Side-chain requirements for a nanobody against Immunity protein 50

The target is Immunity protein 50 of a polymorphic toxin system, and the sequence used here may represent one domain of it. The site takes in its N-terminus, the adjoining helix and several strands, including one that leads into the acidic C-terminal tail. All structures and binding effects described here come from computation, not from experiment.

Target sequence: MTLSMEQVSKVSEAFHRFEDGLIISFEFFYLPNEPLAAQVIFHARDHRIKGNVWKKVKVIVGAVEELSAKIKGNQFNSICSGVRILKFDDVWCVEIDGNYDMDADPTSLAQIREDGELYIIGRQIKILEIED

Starting nanobody: QVQLVESGGGLAKPGGSLRLSCVATGTSIKGNNLGWYRQAPGKDRELVAEILSLNVTSYADSVKGRFTISRDDAKNAVYLQMSDLKSEDTAVYYCNIEVHSDDPHSLDSTNYWGQGTRVTVSS

In silico complex, binder last:
């Protein structure tokens, strides 16, 4: 099952781009005879549900072409400016908490590379709810 | 052993409604992606509607605004509410569950299918 940009947009809307959520993990891994893969686990509020309902959301990127993680040890793991899951041609980008206006998305991979500090670029994406 | 059993198909008139049900046994639908597909005579099986584990829905363009997919994790069931039926909706409808691999490094999944339920829309 291949995710569409419409499905990704609906996830982003449901969680308000994961704003005020938490980064639980960011990992990359090499599999035998497989391309590089990476994933991020978010813990964030599902705004579609009345009350303060939090869910764990795993975003998996396969066939990773590039990733960057510039993390300082005194950073909070909270998400302030949001997570952007974008598609440029046939390439997906998961960009986390980059320096953009809350309503503006980067328009190119070049902009993400220049301004982003935490991002994954790859050809395959999956988004799953996981249990505690 | 995973089994998916569809029901609720039948004959409908144009403009009519049907509700399809799919009950899973041998696995939990919670945490998994679910879908409805259809196959008309002489055509390939096509995606009709999906509902992700995060309750995010998507629809084929041909059914948007007319069909609604839903899930009930407690009953281990997925539904397709079909409204404003058209002759081109005539097909065998199949329930699908996509079970993601337990391997945290894998994007692989296993798809399970029901036997199908026939929907016929004719005047």
């Amino acid at each position: 099952m291949t995710l569409s940009m419409e499905q990704v947009s609906k996830v982003s809307e449901a969680f308000h781009r994961f704003e005020d959520g938490l980064i639980i993990s960011f990992e990359f891994f090499y599999l035998p005879n497989e391309p590089l893969a990476a994933q991020v686990i978010f813990h964030a509020r599902d705004h579609r549900i009345k009350g303060n309902v939090w869910k764990k959301v795993k975003v998996i990127v396969g066939a990773v072409e590039e990733l960057s993680a510039k993390i300082k040890g005194n950073q909070f793991n909270s998400i302030c400016s949001g997570v952007r899951i974008l598609k440029f041609d046939d390439v997906w980008c998961v960009e986390i908490d980059g320096n953009y206006d809350m309503d503006a998305d980067p328009t190119s991979l070049a902009q993400i590379r220049e301004d982003g500090e935490l991002y994954i670029i790859g050809r395959q994406i999956k988004i799953l709810e996981i249990e505690d | 052993q995973v089994q998916l059993v569809e029901s609720g198909g039948g004959l409908a008139k144009p403009g009519g409604s049907l509700r399809l049900s799919c009950v899973a046994t041998g696995t939990s639908i919670k945490g998994n992606n679910l879908g409805w597909y259809r196959q008309a005579p002489g055509k390939d099986r096509e995606l009709v509607a999906e509902i992700l584990s995060l309750n995010v829905t998507s629809y084929a363009d041909s059914v948007k605004g007319r069909f609604t997919i839903s899930r009930d994790d407690a009953k281990n069931a997925v539904y397709l509410q079909m409204s404003d039926l058209k002759s081109e909706d005539t097909a065998v409808y199949y329930c699908n569950i996509e079970v993601h691999s337990d391997d945290p490094h894998s994007l692989d999944s296993t798809n399970y299918w029901g036997q199908g339920t026939r929907v016929t829309v004719s005047s």

Residues are numbered sequentially along each chain, not by an antibody scheme. At the start, the binder's CDR2 lies against the target's helix and final strand, while CDR3 reaches across the strands. Each design is made from, and compared with, the best one so far, called the parent.

The first design is G31F+E50Q+T57M. In the binder's CDR1, G31 only grazes target E129. In CDR2, E50 rests on target M1 and hydrogen-bonds to Q7, while the T57 backbone bonds to target K10. The combination is predicted to be advantageous and becomes the parent. F31 lies along target E129, I130 and E131, Q50 and M57 keep the existing hydrogen bonds, and binder L107 stops packing against target K126. The ring plausibly covers surface that glycine leaves bare, but this design alone cannot apportion the credit.

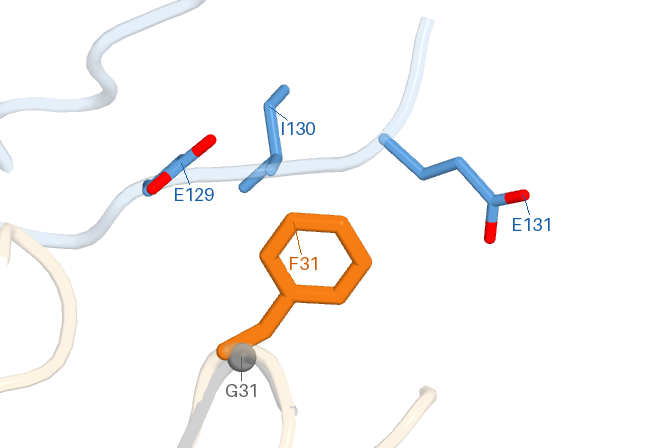
G31F is shown with the old residue in gray, the new side chain in orange, and target E129, I130 and E131 in blue. Here and below, any dashes link polar atoms that lie close in one sampled model; the text counts only contacts that most of the models share.

L107V shortens a CDR3 residue that touches target I60 and G62 and bonds through its backbone to K126. The design is superior by the score and is carried forward. Valine sits against target F29, Q39 and I60. Elsewhere, binder N33 trades its contact with target M1 for a bond to the I127 backbone, and binder V56 and S58 close on target Q7, although the bonds from binder Q50 to Q7 and binder N55 to target R48 lapse. The compact side chain may let the whole interface settle differently.

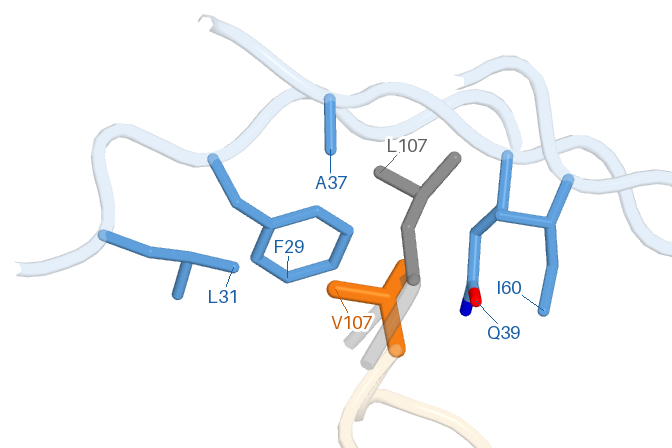
L107V is shown among target F29, L31, A37, Q39 and I60, with the old binder laid onto the new pose.

L54W enlarges a CDR2 leucine that nestles among target V11, F15, V57, L128 and E129, its backbone bonded to R48. By the model, this design is far less likely to bind, and the parent stays. Tryptophan keeps the backbone bond but touches target L3, V11 and I127, losing the rest of leucine's partners. The indole is probably too large for this mostly hydrophobic pocket.

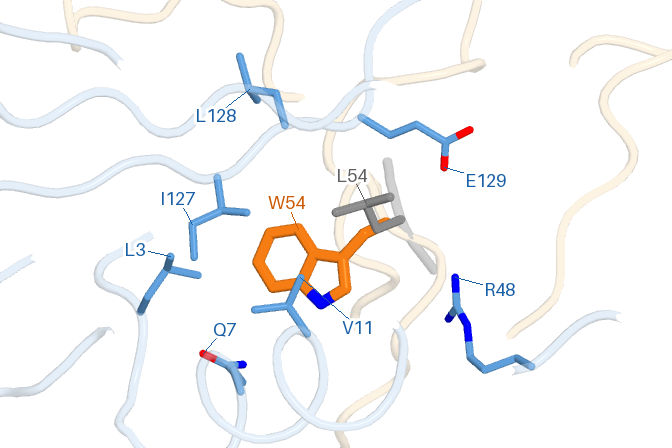
L54W is shown with target L3, Q7, V11, R48, I127, L128 and E129.

S106E places an acid in CDR3, where the serine backbone bonds to target K58. The mutation is expected to hurt greatly. The pose shifts, the backbone bond moves to target K126, and binder N33 loses its bond to target I127. Although lysines are nearby, the loop may be unable to house a longer, charged side chain without moving.

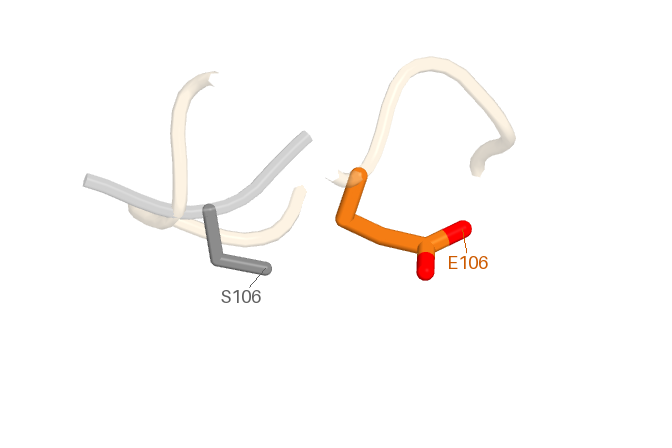
S106E is shown with the old binder laid onto the new pose.

Q50E restores the starting glutamate where the parent's glutamine now rests against target M1. The reversion is inferior by the score, so Q50 is retained. E50 keeps that contact and regains the bond to target Q7, but the bond from binder N33 to target I127 disappears, as does the salt bridge from framework K64 to target E6. A neutral amide seems to suit the surrounding interface better, and a recovered hydrogen bond need not mean a net gain.

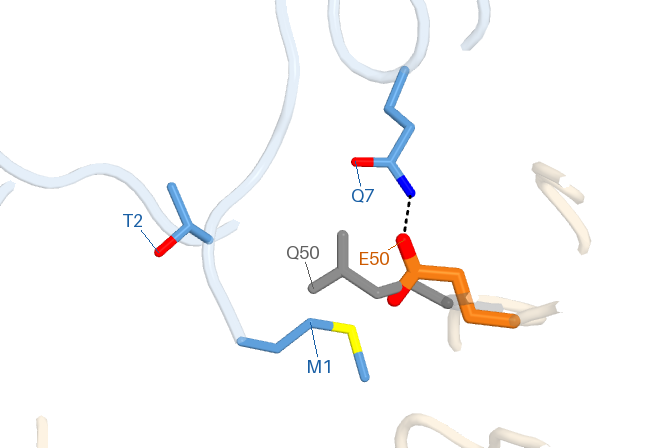
Q50E is shown beside target M1, T2 and Q7.

S53K replaces a CDR2 serine that hydrogen-bonds to the backbone of target E129. It is predicted to be severely damaging. The model cannot place the binder reliably, so there are no new contacts to interpret. Lysine presumably cannot reproduce the close approach of a small hydroxyl to the target's main chain.

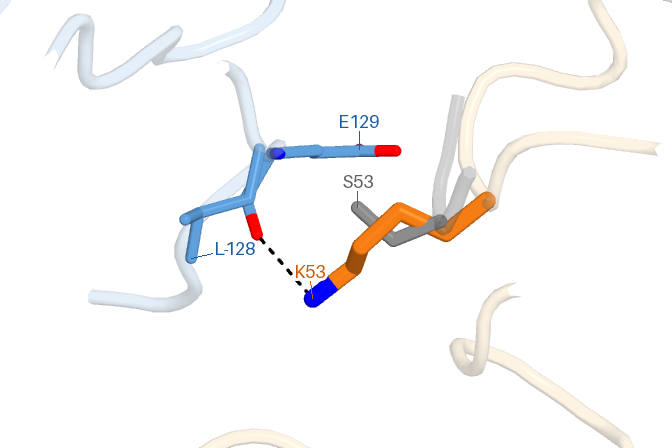
S53K is shown beside target L128 and E129.

F31T+L54W+D103T alters every CDR. In the parent, F31 covers target E129 to E131, L54 fills the pocket by target V11 and F15, and D103 brushes target K58. This design is much less likely to bind, by the model, and yields no dependable pose. L54W, already harmful alone, may suffice to explain the result; the effects of the threonines cannot be separated from it.

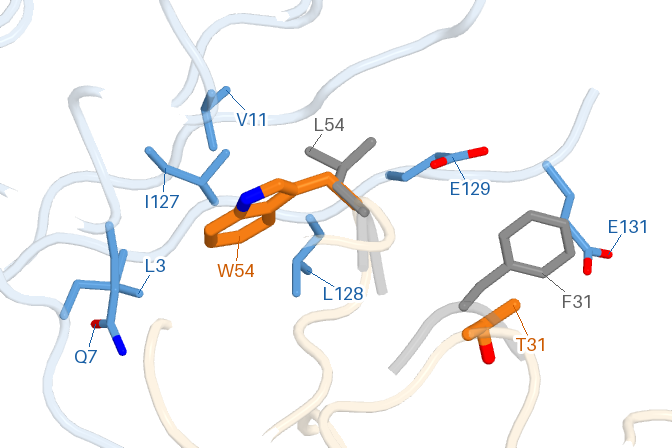
L54W and F31T are shown with target L3, Q7, V11, I127, L128, E129 and E131.

M57T returns the starting threonine to a CDR2 position whose backbone bonds to target K10. The mutation is expected to help, and this design becomes the parent. The backbone bond persists, and binder Q50 now also leans on target Q7. The contacts explain little here, though β-branched threonine may steady the local extended conformation. The result suggests that the first design improved despite T57M.

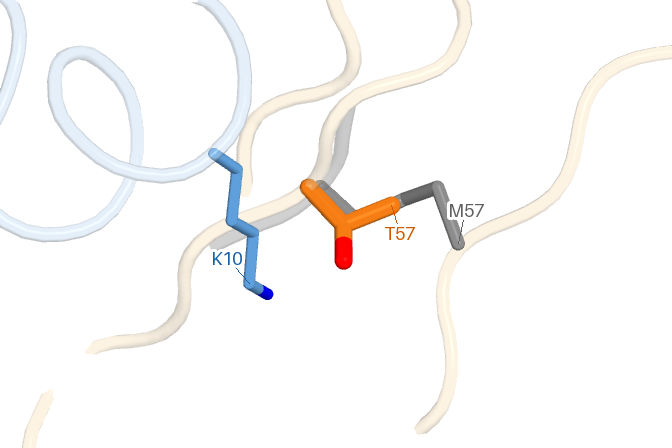
M57T is shown next to target K10.

Q50Y puts an aromatic ring where the binder's glutamine touches target M1 and Q7. By the score it is far inferior. Tyrosine retains only M1, binder L52 also parts from target Q7, and binder N33 loses its bond to target I127. CDR3 gains some contacts, but the ring's bulk appears to unsettle the fit around the target's N-terminus.

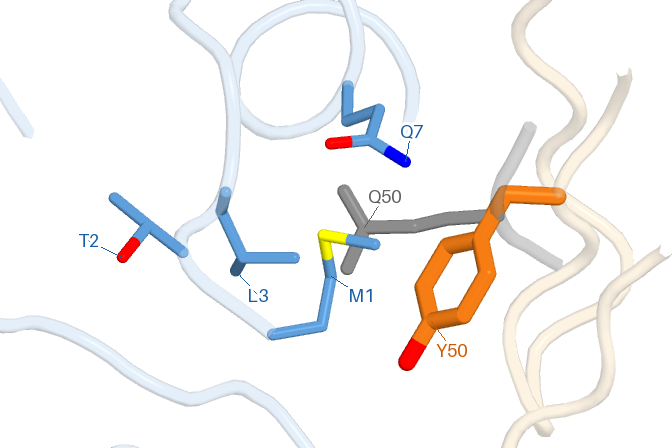
Q50Y is shown with target M1, T2, L3 and Q7.

N33R lengthens the CDR1 residue that bonds to the backbone of target I127. The predicted damage is large, and no trustworthy pose emerges. Asparagine's short amide suits a main-chain partner at close range, whereas arginine probably finds too little room for its length and charge.

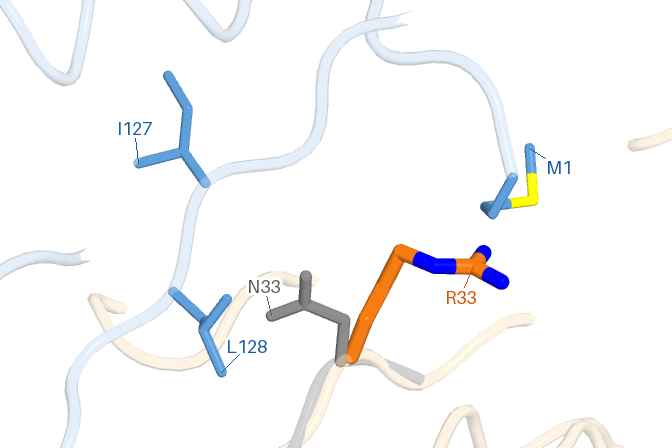
N33R is laid onto the earlier design's pose, beside target M1, I127 and L128.

In F31R+T57E+P104W, the residues replaced are the phenylalanine on target E129 to E131, the threonine bonded to target K10, and a CDR3 proline whose backbone bonds to target Q39 and K58. Together the mutations are expected to hurt badly. R31 forms a salt bridge with target E131 but leaves E129. W104 keeps the backbone bonds, adds one to the target's E131 backbone, and spreads over I41, K56, I130 and D132. E57 loses the K10 bond and scarcely reaches the helix. No single mutation can be blamed, but added contacts evidently do not guarantee a better prediction.

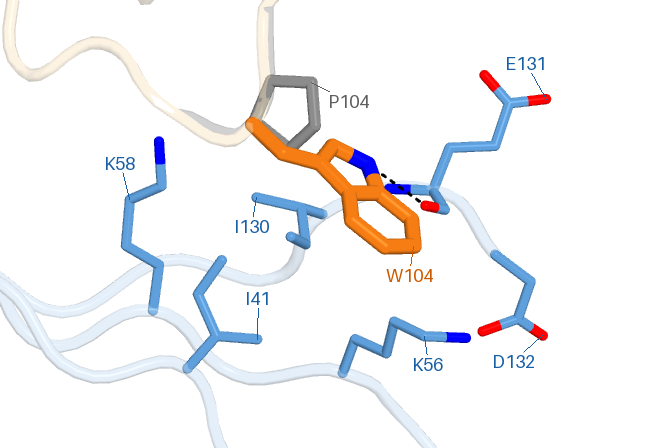
P104W is shown among target I41, K56, K58, I130, E131 and D132.

S53N exchanges the binder's hydroxyl, bonded to the target's E129 backbone, for an amide. The model finds this design far less likely to bind. Asparagine preserves the bond and presses against target L128 and E129, yet binder F31 loses target I130 and binder N33 loses target I127. Taken with S53K, this suggests that even modest extra bulk here displaces CDR1 from the target's final strand.

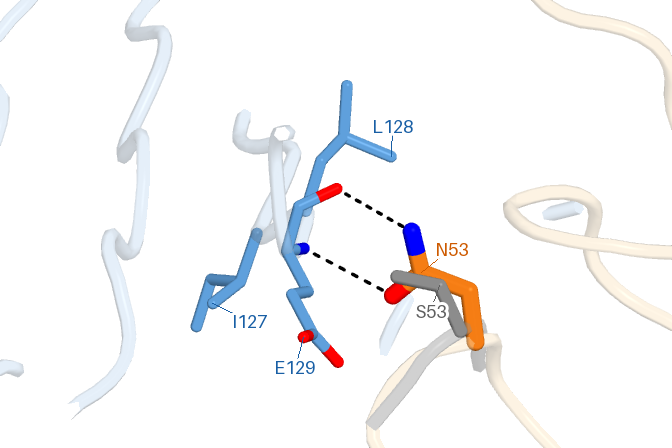
S53N is shown with target I127, L128 and E129.

L54R introduces a charge where the binder's leucine sits among target V11, F15, V57, L128 and E129. It is predicted to be highly damaging. Arginine makes no lasting contact with the target, and binder F31, N33 and L52 each lose a partner, despite new contacts such as a salt bridge from binder K30 to target E131. The pocket likely excludes a charged group that is costly to strip of water.

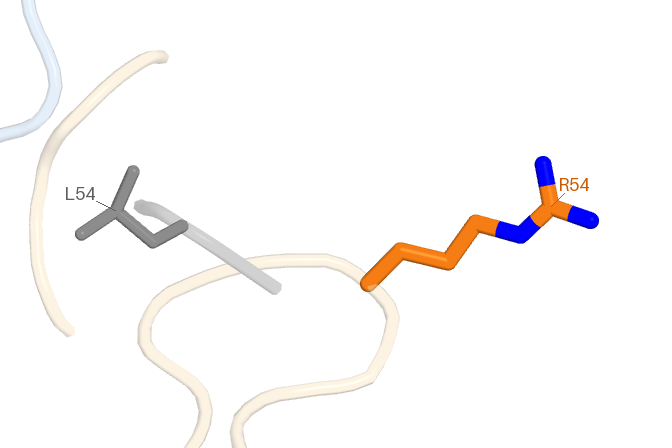
L54R is shown with the old binder superposed on the new pose.

F31R, now alone, replaces the CDR1 ring lying along target E129, I130 and E131. The design is inferior to the parent by the score. Arginine touches I130 and E131 without forming a salt bridge and gives up E129, while binder Q50 slips off target Q7. Although this stretch is acidic, it seems to reward a ring against its aliphatic atoms more than an opposite charge.

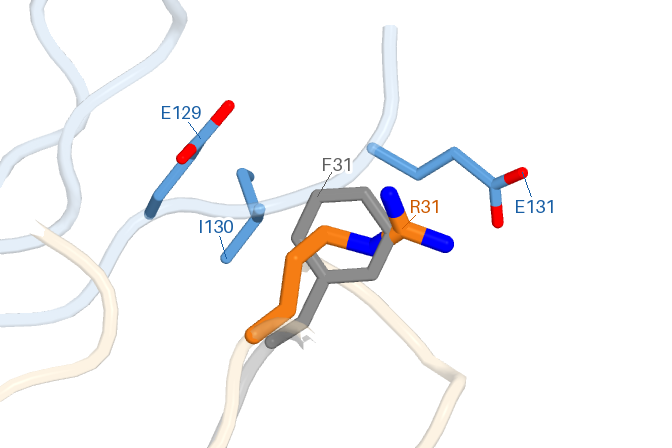
F31R is shown against target E129, I130 and E131.

S109G removes a CDR3 side chain that only skims target K126. The change is expected to hurt. Glycine has no persistent contact, and the rest of the interface is unchanged. The contacts hardly account for the loss, which may instead reflect a more flexible loop.

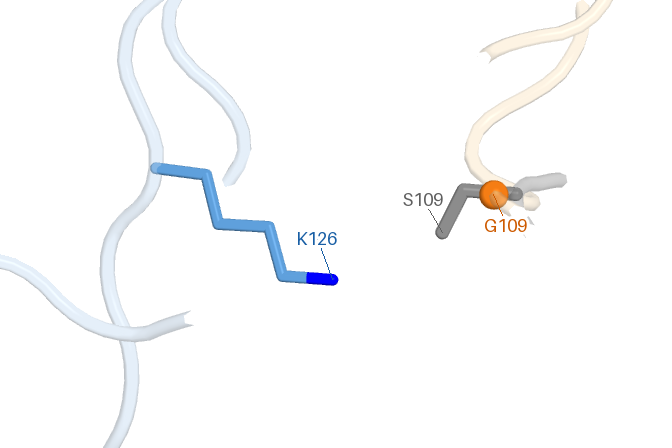
S109G is shown near target K126.

N33K substitutes lysine for the CDR1 asparagine bonded to the target's I127 backbone. By the model, binding becomes much less likely, and the binder's placement is uncertain. As with arginine, a long cationic side chain appears not to fit this close approach to the strand.

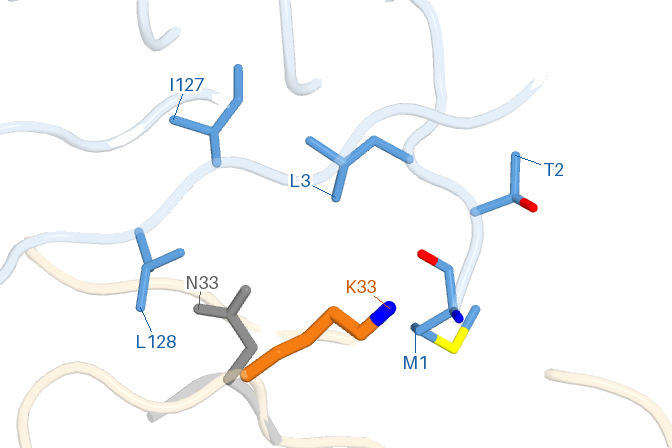
N33K is laid onto the earlier design's pose, with target M1, T2, L3, I127 and L128.

The best design overall is the parent produced by M57T, which differs from the start by G31F+E50Q+L107V. It is far superior to the starting nanobody by the score, and its interface is predicted with confidence.

Final nanobody: QVQLVESGGGLAKPGGSLRLSCVATGTSIKFNNLGWYRQAPGKDRELVAQILSLNVTSYADSVKGRFTISRDDAKNAVYLQMSDLKSEDTAVYYCNIEVHSDDPHSVDSTNYWGQGTRVTVSS

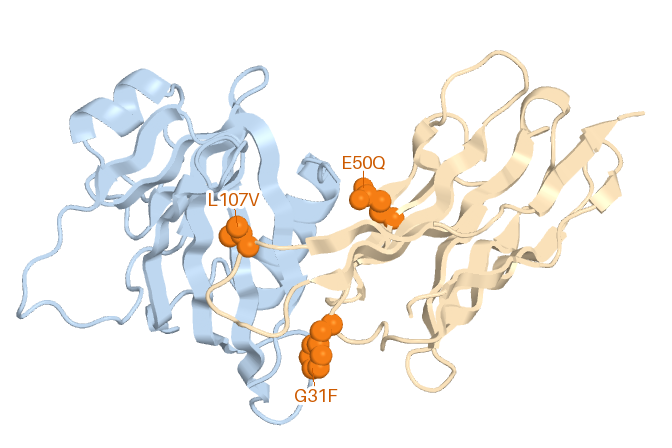
The final complex is shown with the target in pale blue, the binder in pale orange, and the side chains that differ from the start as orange spheres.

Against this target, the predictions favor a medium-sized aliphatic residue at binder position 54, with leucine filling the pocket at target V11, F15, V57 and L128. They also favor an aromatic ring at 31 along target E129 to E131, and compact valine at 107 against target F29, Q39 and I60. Short polar residues, N33 and S53, are preferred where the binder meets the backbone of target I127 and E129. Near the target's N-terminus and helix, neutral glutamine is favored at 50 and threonine at 57. The modelled interface further draws on backbone bonds from binder P104 and S106 to target K58, and on salt bridges from binder K64 and E98 to target E6 and K126, although neither bridging residue is mutated here.

The predictions disfavor larger or cationic side chains at binder positions 33 and 53, tryptophan or arginine at 54, tyrosine or glutamate at 50, arginine at 31, glutamate at 106 and glycine at 109. On the whole, they favor side chains sized to the available space over added bulk or charge, even where the target offers an opposite charge nearby.